Scientist: The target is a DUF2007 domain-containing protein from an unclassified member of the Chloroflexota, possibly one domain of a longer chain. The binder is an antibody Fv, with chains VH and VL.
The target sequence is: MARDWVVVRVAPDQLIAEMWVDLLRQEGVPALIKPSDAVSFMGTSALSCRVLVPQERLEEAEALLADQFGDDEATAP
The starting design, our first parent sequence, is: VH: EVQLVESGGGLVQPGGSLRLSCAASGFTVKYYYIHWVRQAPGKGLEWVASIFAFSGATYYADSVKGRFTISADTSKNTAYLQMNSLRAEDTAVYYCAREKSIDPNRPALAYWGQGTLVTVSS VL: DIQMTQSPSSLSASVGDRVTITCRASQSIDDNLAWYQQKPGKAPKLLIYSASKLQSGVPSRFSGSRSGTDFTLTISSLQPEDFATYYCQQTDSVPWTFGEGTKVEIK

The two are predicted to dock like this:
Amino acid sequence: MARDWVVVRVAPDQLIAEMWVDLLRQEGVPALIKPSDAVSFMGTSALSCRVLVPQERLEEAEALLADQFGDDEATAP
Amino acid sequence: EVQLVESGGGLVQPGGSLRLSCAASGFTVKYYYIHWVRQAPGKGLEWVASIFAFSGATYYADSVKGRFTISADTSKNTAYLQMNSLRAEDTAVYYCAREKSIDPNRPALAYWGQGTLVTVSS
Amino acid sequence: DIQMTQSPSSLSASVGDRVTITCRASQSIDDNLAWYQQKPGKAPKLLIYSASKLQSGVPSRFSGSRSGTDFTLTISSLQPEDFATYYCQQTDSVPWTFGEGTKVEIK
């Protein structure tokens, strides 16, 4: 069966996405970076990147990112 | 909680060298800019140097270029400031600080250590 | 380099007074300005970032504003614990220069 990959966070650029993936992988969580599909066609957010983890690791990945980086992607009020 | 602790300050003669340490806890140094800011006695704040260990980027004030080297040891979660060819005008309390956010180009310095005194005098 | 001209260099005020401190940047820095409070023998403490955003844990009597290249820190009702020196810092470009400081004395 193919593994289900889900988005854990959307990074504003590739450097931020690489930092998040570096943390996740160092903690033993598999992670991938993919460009945002719709934004890539508009060219204004071509650097925007989705970070994906296996669905079964989503809660752990969210906790790791929040512990290190806070909820910077969490909604502003 | 985020903490930064400086060490390595002391009395040194002009032309001498010191290495300052900034030991971090509560966050991973690799993922943040670490800054050195100094304050001469009775004077204001002066930015000295910055490092972003994840990318290897370093920045220096003109007053210290060629004499100071900022570095990090990510395995020890510690940043360093190697100060060579010290001058009397380098006498200051040296603070290390971490930025508030992960915006690598715009430091708002939310976390500061206690400072370490460097005195350069003959 | 961006010069930050901070004024006044010192002031005295009474508890309850409204206090304003200004910084002028020598060129446009958008909202890339921070304000710090420093008490004797202590490290600086971040009060305001991005010109007007209040740092977590900072009392709401502190506020920041911008008009072009002029930036203002306001203390709406001065308290005895606000005796300190205040610094602005431009956070737009290297070198990230500080203002010269404003010493606030309570009378």
Where on the target does the binder sit?

Colleague: On two neighbouring stretches: a helix from about L15 to Q26, and a segment from A66 that ends its helix at F69 and continues as a loop to T75. The surface mixes hydrophobic residues such as L15, M19 and F69 with acidic ones such as D22, D71 and E73. Numbering runs sequentially along each chain.

Scientist: What do "better" and "worse" rest on?

Colleague: On computation alone: a model predicts each structure, and its own rating of the interface decides each verdict, with no laboratory measurement behind either. Whether any of these designs really binds is unknown.

Scientist: Start with VH Y32L. In the parent sequence, the Y32 side chain hydrogen-bonds to the backbone of target Q68. Briefly: Y32L and predicted binding?

Colleague: The prediction is that it impairs binding, so the parent sequence stays. The model finds no reliable placement for L32. A likely reason is that leucine cannot make a side-chain hydrogen bond.

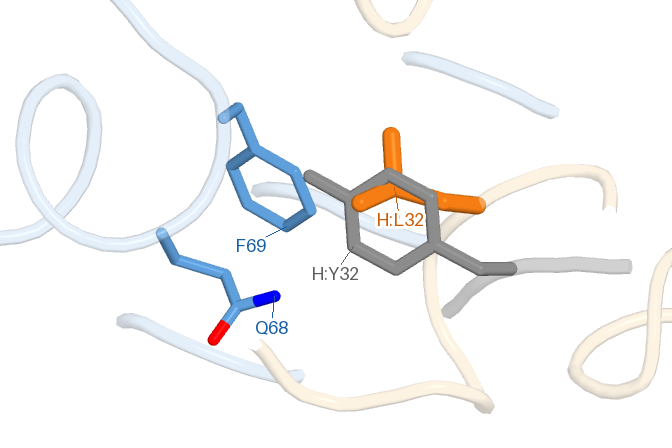
Close-up of VH Y32L, with the old side chain in gray, the new one in orange and target residues Q68 and F69 in blue. Only one of the repeated predictions is pictured each time, with dashes for its possible hydrogen bonds; some don't hold up in repeat predictions, and the text doesn't count them.

Scientist: Next, VH F54G. F54 packs against target L15, E18, M19 and D22. Does the binder bind the target better with this substitution, by prediction?

Colleague: No, worse is the prediction. G54 has no dependable pose. Glycine has no side chain to cover that patch of helix, which probably explains the loss. The parent sequence is unchanged.

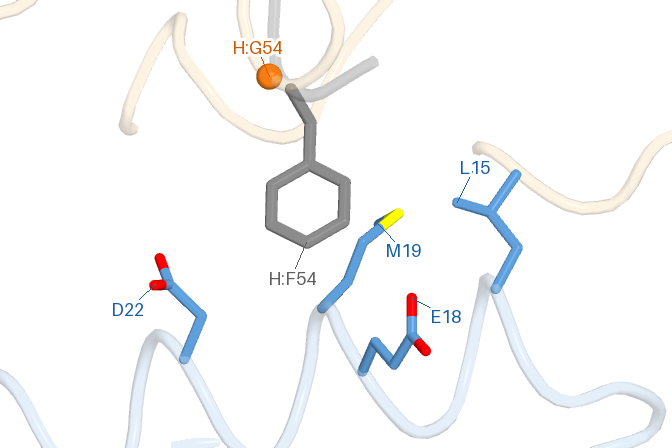
Close-up of VH F54G laid onto the earlier design's pose, near target residues L15, E18, M19 and D22.

Scientist: Now VH Y31R. Y31 packs against target M19, D22, L23, Q68 and F69, and its side chain hydrogen-bonds to D22 and to the backbone of L23. Summarise the predicted binding consequence.

Colleague: Reduced binding, as modelled, and the mutant is dropped. R31 is not placed with confidence. Arginine could in principle pair with D22, but it lacks the aromatic ring, and that may cost more than the charge returns.

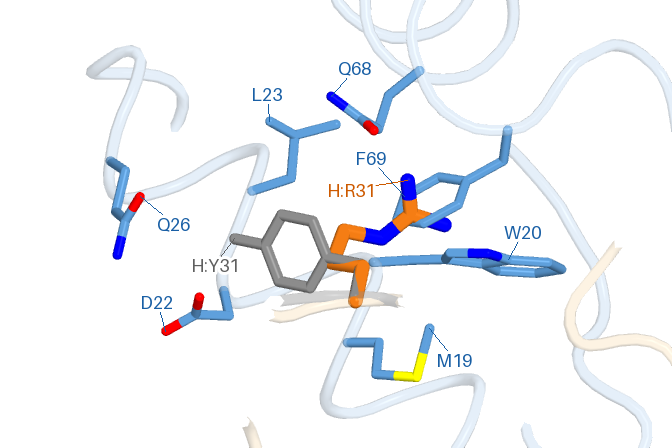
Close-up of VH Y31R laid onto the earlier design's pose, near target residues M19, D22, L23, Q68 and F69.

Scientist: Back to VH F54, the residue lying over L15, E18, M19 and D22 of the target, this time as F54K. Is predicted binding lost?

Colleague: Yes, it is expected to decline, and the parent sequence holds. The pose of K54 is uncertain. Lysine offers a charge near E18 and D22, yet it seems a poor stand-in for a broad hydrophobic ring.

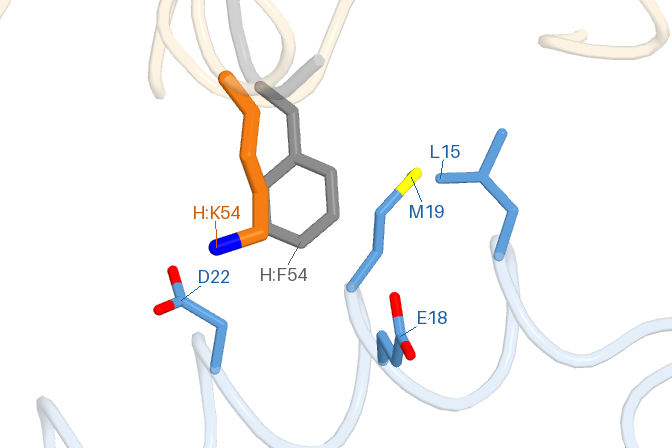
Close-up of VH F54K laid onto the earlier design's pose, near target residues L15, E18, M19 and D22.

Scientist: VH Y31H, then. Y31 still has its packing around M19, L23 and F69 and its hydrogen bonds to D22 and the L23 backbone. Briefly: this substitution and predicted binding?

Colleague: Impaired, according to the model, so Y31 remains. There is no trustworthy pose for H31. Histidine is aromatic and polar but smaller than tyrosine, so it probably covers less of the target.

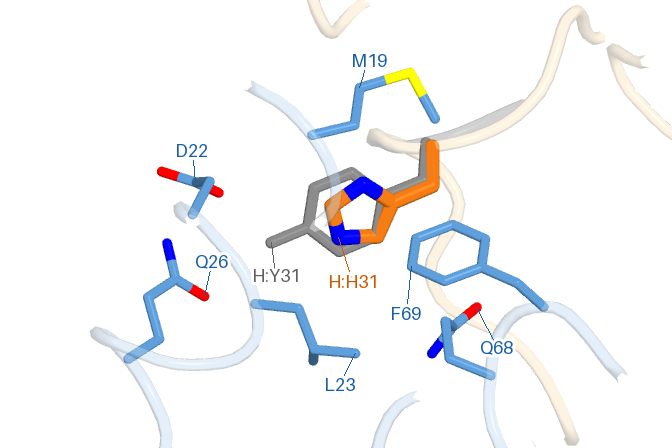
Close-up of VH Y31H laid onto the earlier design's pose, near target residues M19, D22, L23, Q68 and F69.

Scientist: What about VH F54L, which keeps a hydrophobic side chain against target L15, E18, M19 and D22? Is the mutant predicted to bind better?

Colleague: No, it is predicted to bind worse, and F54 stays. The model cannot settle L54. Leucine is hydrophobic but smaller and not aromatic, so size or ring character seems to matter here as well as greasiness.

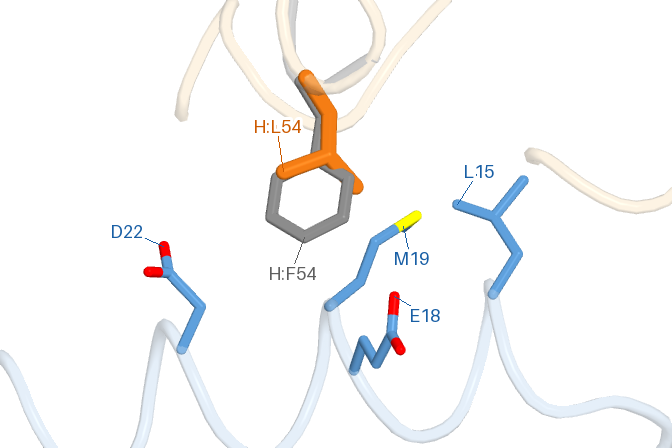
Close-up of VH F54L laid onto the earlier design's pose, near target residues L15, E18, M19 and D22.

Scientist: VH F27R moves to a residue that makes only marginal contact with target Q68. What is the predicted consequence for binding?

Colleague: Enhanced binding, by prediction, and this mutant becomes the parent sequence. The pose shifts. The R27 side chain hydrogen-bonds to the backbone of target D67, Q68, G70 and D71 and packs against Q68 and G70, while VH T28 loses its side-chain bond to Q68. A long, charged side chain plausibly suits this polar, acidic stretch better than phenylalanine.

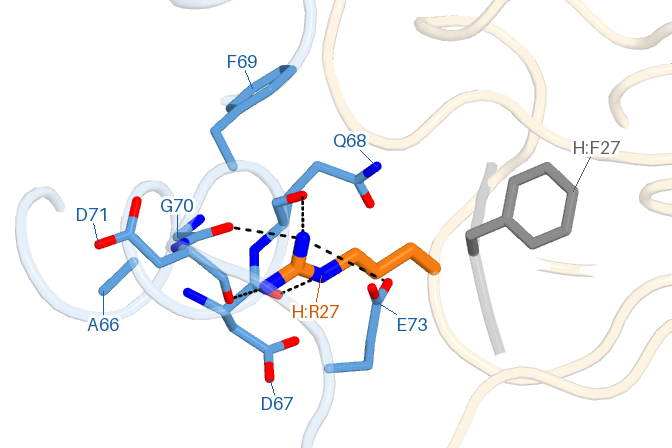
Close-up of VH F27R, near target residues D67, Q68, G70 and D71.

Scientist: On that new parent sequence, VH R98N. R98 has no lasting contact with the target. Is predicted binding lost?

Colleague: Yes, the model expects a decline, so R98 is kept. N98 makes no stable contact either, but the pose shifts: R27 loses its bonds to the D67 and Q68 backbone and its packing on Q68, while T28 regains its bond to Q68. The cost may come through R27, though the contacts don't show how position 98 causes it.

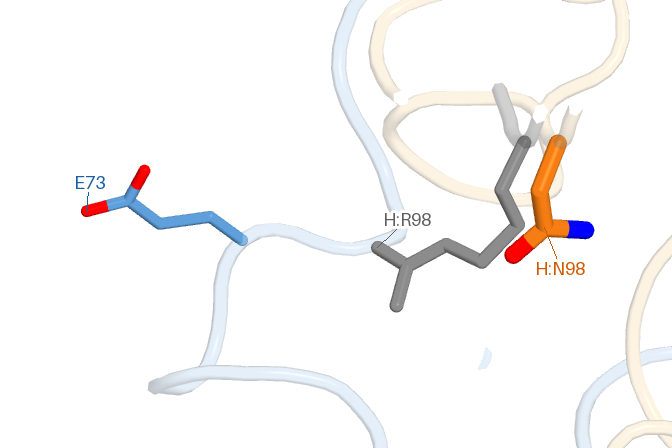
Close-up of VH R98N, near target residue E73.

Scientist: VH R27N next. R27 is the residue bonding to the backbone of D67, Q68, G70 and D71 on the target. Briefly: the substitution and predicted binding?

Colleague: Predicted to impair it, so R27 stays. N27 has no well-defined pose. Asparagine is polar but short and uncharged, so it probably cannot replace arginine's reach.

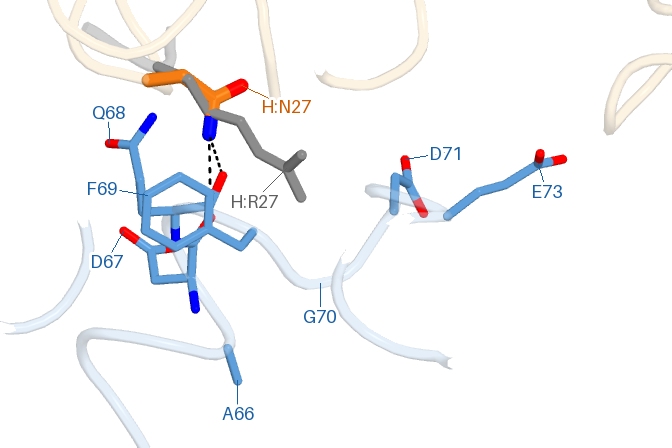
Close-up of VH R27N, near target residues D67, Q68, G70 and D71.

Scientist: VH R98L now, again where the parent sequence shows no steady target contact. Is this mutant predicted to bind better?

Colleague: No, far worse in the prediction, and the parent sequence stands. L98 cannot be placed reliably. No contact explains the size of the drop. Leucine, like asparagine, removes a positive charge near an acidic surface, which is one possible reason.

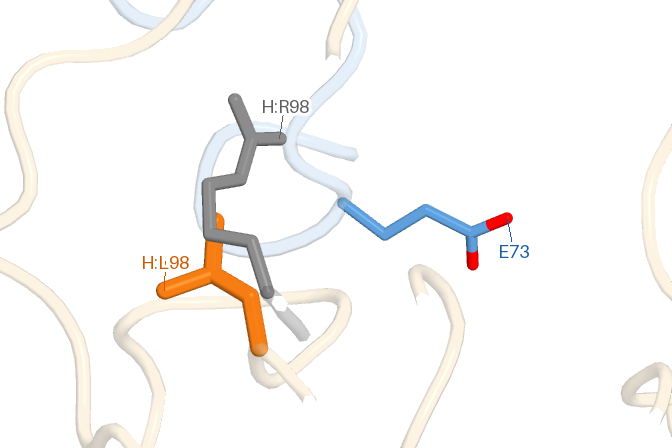
Close-up of VH R98L, near target residue E73.

Scientist: VH R27Y puts an aromatic residue back where arginine bonds to the backbone from D67 to D71 and packs on Q68 and G70. Summarise the predicted effect on binding.

Colleague: Reduced binding, as computed, so R27 is retained. Y27's pose is unresolved. Tyrosine can hydrogen-bond but carries no positive charge, which fits the idea that charge helps here.

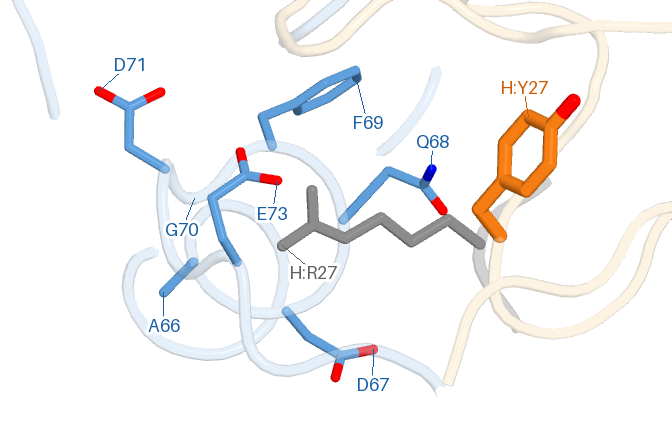
Close-up of VH R27Y, near target residues D67, Q68, G70 and D71.

Scientist: VH Y31F removes only a hydroxyl. Y31 packs around target M19, L23 and F69 and hydrogen-bonds to D22 and the L23 backbone. Is predicted binding lost?

Colleague: Yes, with a large predicted decline, and Y31 stays. F31 has no confident position. Phenylalanine keeps the ring but cannot make those side-chain hydrogen bonds, so they appear to matter alongside the packing.

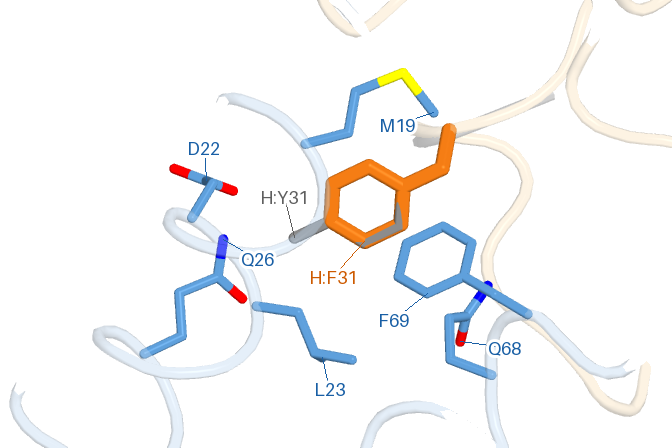
Close-up of VH Y31F, near target residues M19, D22, L23, Q68 and F69.

Scientist: VH T28R. T28 touches the target through its own backbone, which hydrogen-bonds to Q68. Briefly: T28R and predicted binding?

Colleague: Predicted to improve it, so this is the new parent sequence. R28 keeps the backbone bond and adds packing on target L23 and Q68, a hydrogen bond to Q26 and a salt bridge with E27. The longer, charged side chain probably reaches partners that threonine cannot.

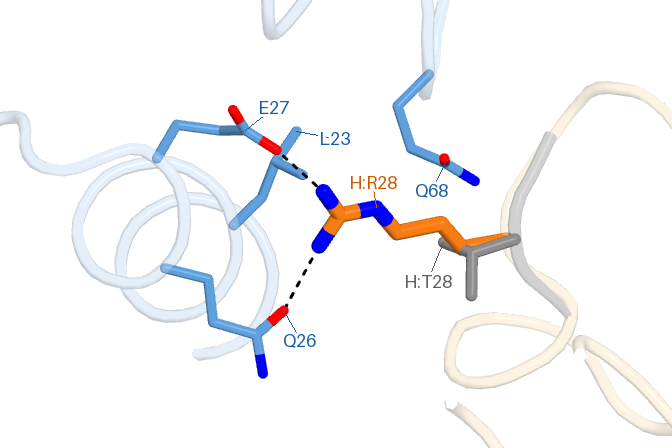
Close-up of VH T28R, near target residues L23, Q26, E27 and Q68.

Scientist: Four VH substitutions together: R27Y, R98K, R106Q and Y111L. In the parent sequence, R27 also has a salt bridge with target E73, as does R98, and Y111 hydrogen-bonds to E73. R106 has no steady contact. Does the mutant bind better, by prediction?

Colleague: No, far worse is the prediction, and the parent sequence stays. Y27 only grazes Q68, K98 and L111 hold nothing, and Q106 gains a hydrogen bond to E73. Losing charged contacts with E73 may contribute. R27Y is also unfavorable alone, but the shares of the four can't be separated.

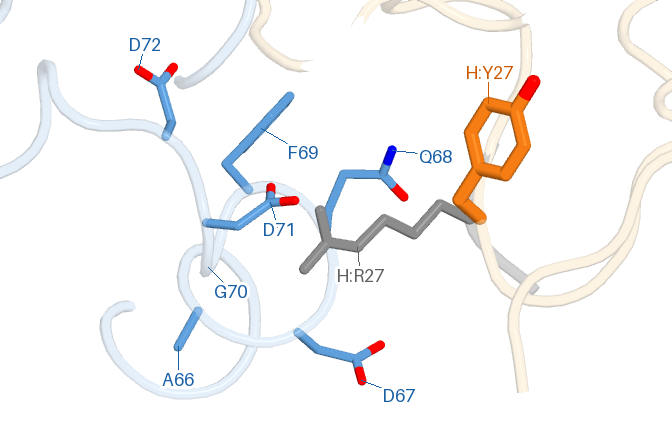
Close-up of VH R27Y from the four-substitution mutant, near target residues D67, Q68, G70 and D71.

Scientist: Another VH set: Y32H, D103S, N105K and Y111R. Y32 bonds to the Q68 backbone and Y111 to E73, while D103 and N105 have no steady contact. Summarise the predicted consequence.

Colleague: Enhanced binding, in the model's view, giving a new parent sequence. H32 keeps the Q68 bond and packs on F69. R111 packs on D72, bonds to its backbone and forms a salt bridge with E73. S103 and K105 touch nothing steadily. Elsewhere, K100 gains a salt bridge with D71, while some packing by R28, Y31 and F52 is lost. Added positive charge facing acidic residues is a plausible reason, but no single substitution can be credited.

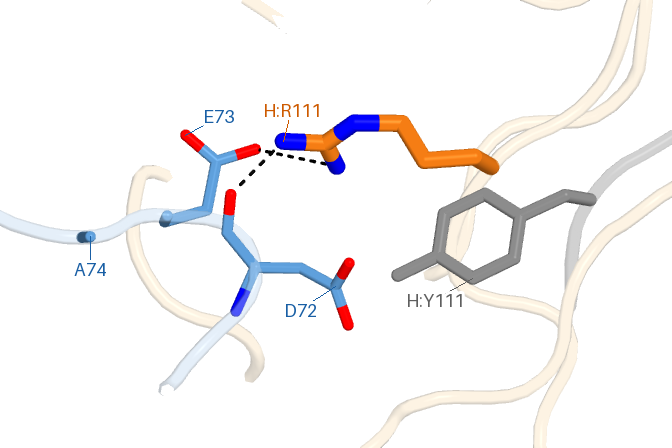
Close-up of VH Y111R from the four-substitution mutant, near target residues D72, E73 and A74.

Scientist: Over to the light chain: VL W96R, at a residue without steady target contact. Is predicted binding lost?

Colleague: No, it is predicted to be gained, and the mutant becomes the parent sequence. R96 doesn't touch the target either. Instead, VH I102 moves from G70 to pack on I16 and M19, and VH S103 packs on I16. How VL position 96 brings that about isn't clear from the contacts.

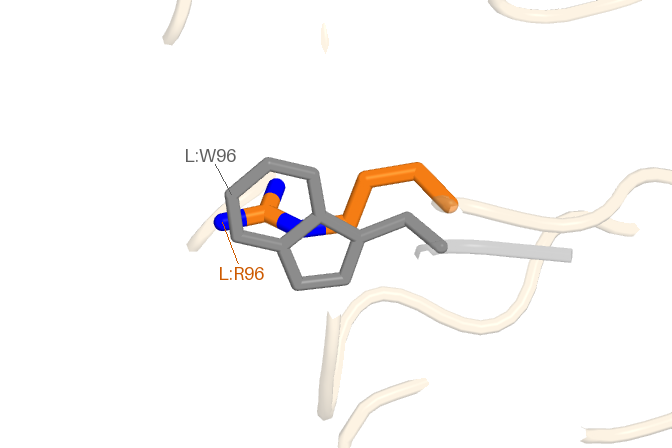
Close-up of VL W96R, with no target residue close enough to be drawn.

Scientist: One more combination: VH S101A, I102T and R106D with VL S56R. S101 packs on target F69, I102 on I16 and M19, and R106 has a salt bridge with D71. VL S56 packs on E73 and pairs backbone to backbone with A74. Briefly: the set and predicted binding?

Colleague: Predicted to impair it, so the parent sequence stays. A101 still packs on F69 and its backbone bonds to D72. T102 packs on D71 instead, D106 loses its contact, and VL R56 keeps its contacts and adds D71. Placing a negative charge near D71 may hurt, but the four effects are not separated.

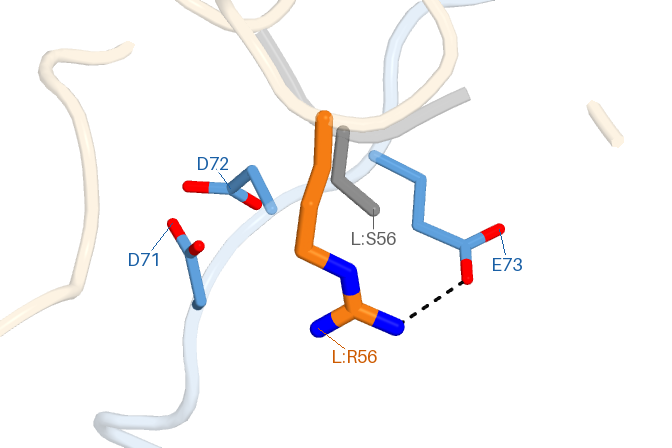
Close-up of VL S56R from the four-substitution mutant, near target residues D71, D72 and E73.

Scientist: So which design ends up ahead?

Colleague: The mutant with VL W96R, which also carries VH F27R, T28R, Y32H, D103S, N105K and Y111R. It is predicted to be far better than the starting design.
The leading sequence is: VH: EVQLVESGGGLVQPGGSLRLSCAASGRRVKYHYIHWVRQAPGKGLEWVASIFAFSGATYYADSVKGRFTISADTSKNTAYLQMNSLRAEDTAVYYCAREKSISPKRPALARWGQGTLVTVSS VL: DIQMTQSPSSLSASVGDRVTITCRASQSIDDNLAWYQQKPGKAPKLLIYSASKLQSGVPSRFSGSRSGTDFTLTISSLQPEDFATYYCQQTDSVPRTFGEGTKVEIK

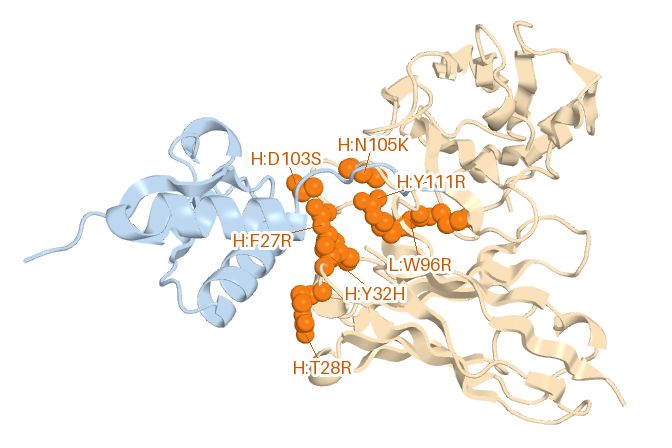
The whole final complex, with the target in pale blue, the binder in pale orange and the side chains that differ from the start as orange spheres.

Scientist: What does this target want from a binder?

Colleague: Going by the predictions, two kinds of contact. Against the helix, they favor aromatic side chains on VH: F54 over L15, E18, M19 and D22, where glycine, lysine and leucine all do worse, and Y31 beside M19, D22, L23 and F69, where arginine, histidine and phenylalanine all do worse. Position 31 seems to need both ring and hydroxyl.

Around Q68 and the acidic loop, they favor long, positively charged side chains. R27 outranks phenylalanine, asparagine and tyrosine, and R28 outranks threonine. R98 is better kept than changed to asparagine or leucine; in the final model it pairs with D72. At position 32, leucine does worse than tyrosine. Histidine there and R111 arrive together in a favorable set, so their separate worth is open. The same doubt covers I102 on I16 and M19 and R106 on D71, which are replaced only within an unfavorable set.

What to avoid, then, is shrinking or charging position 54, altering Y31, or giving up the arginine at 27 or 98. Adding negative charge opposite D71 also looks risky, though that is untested on its own.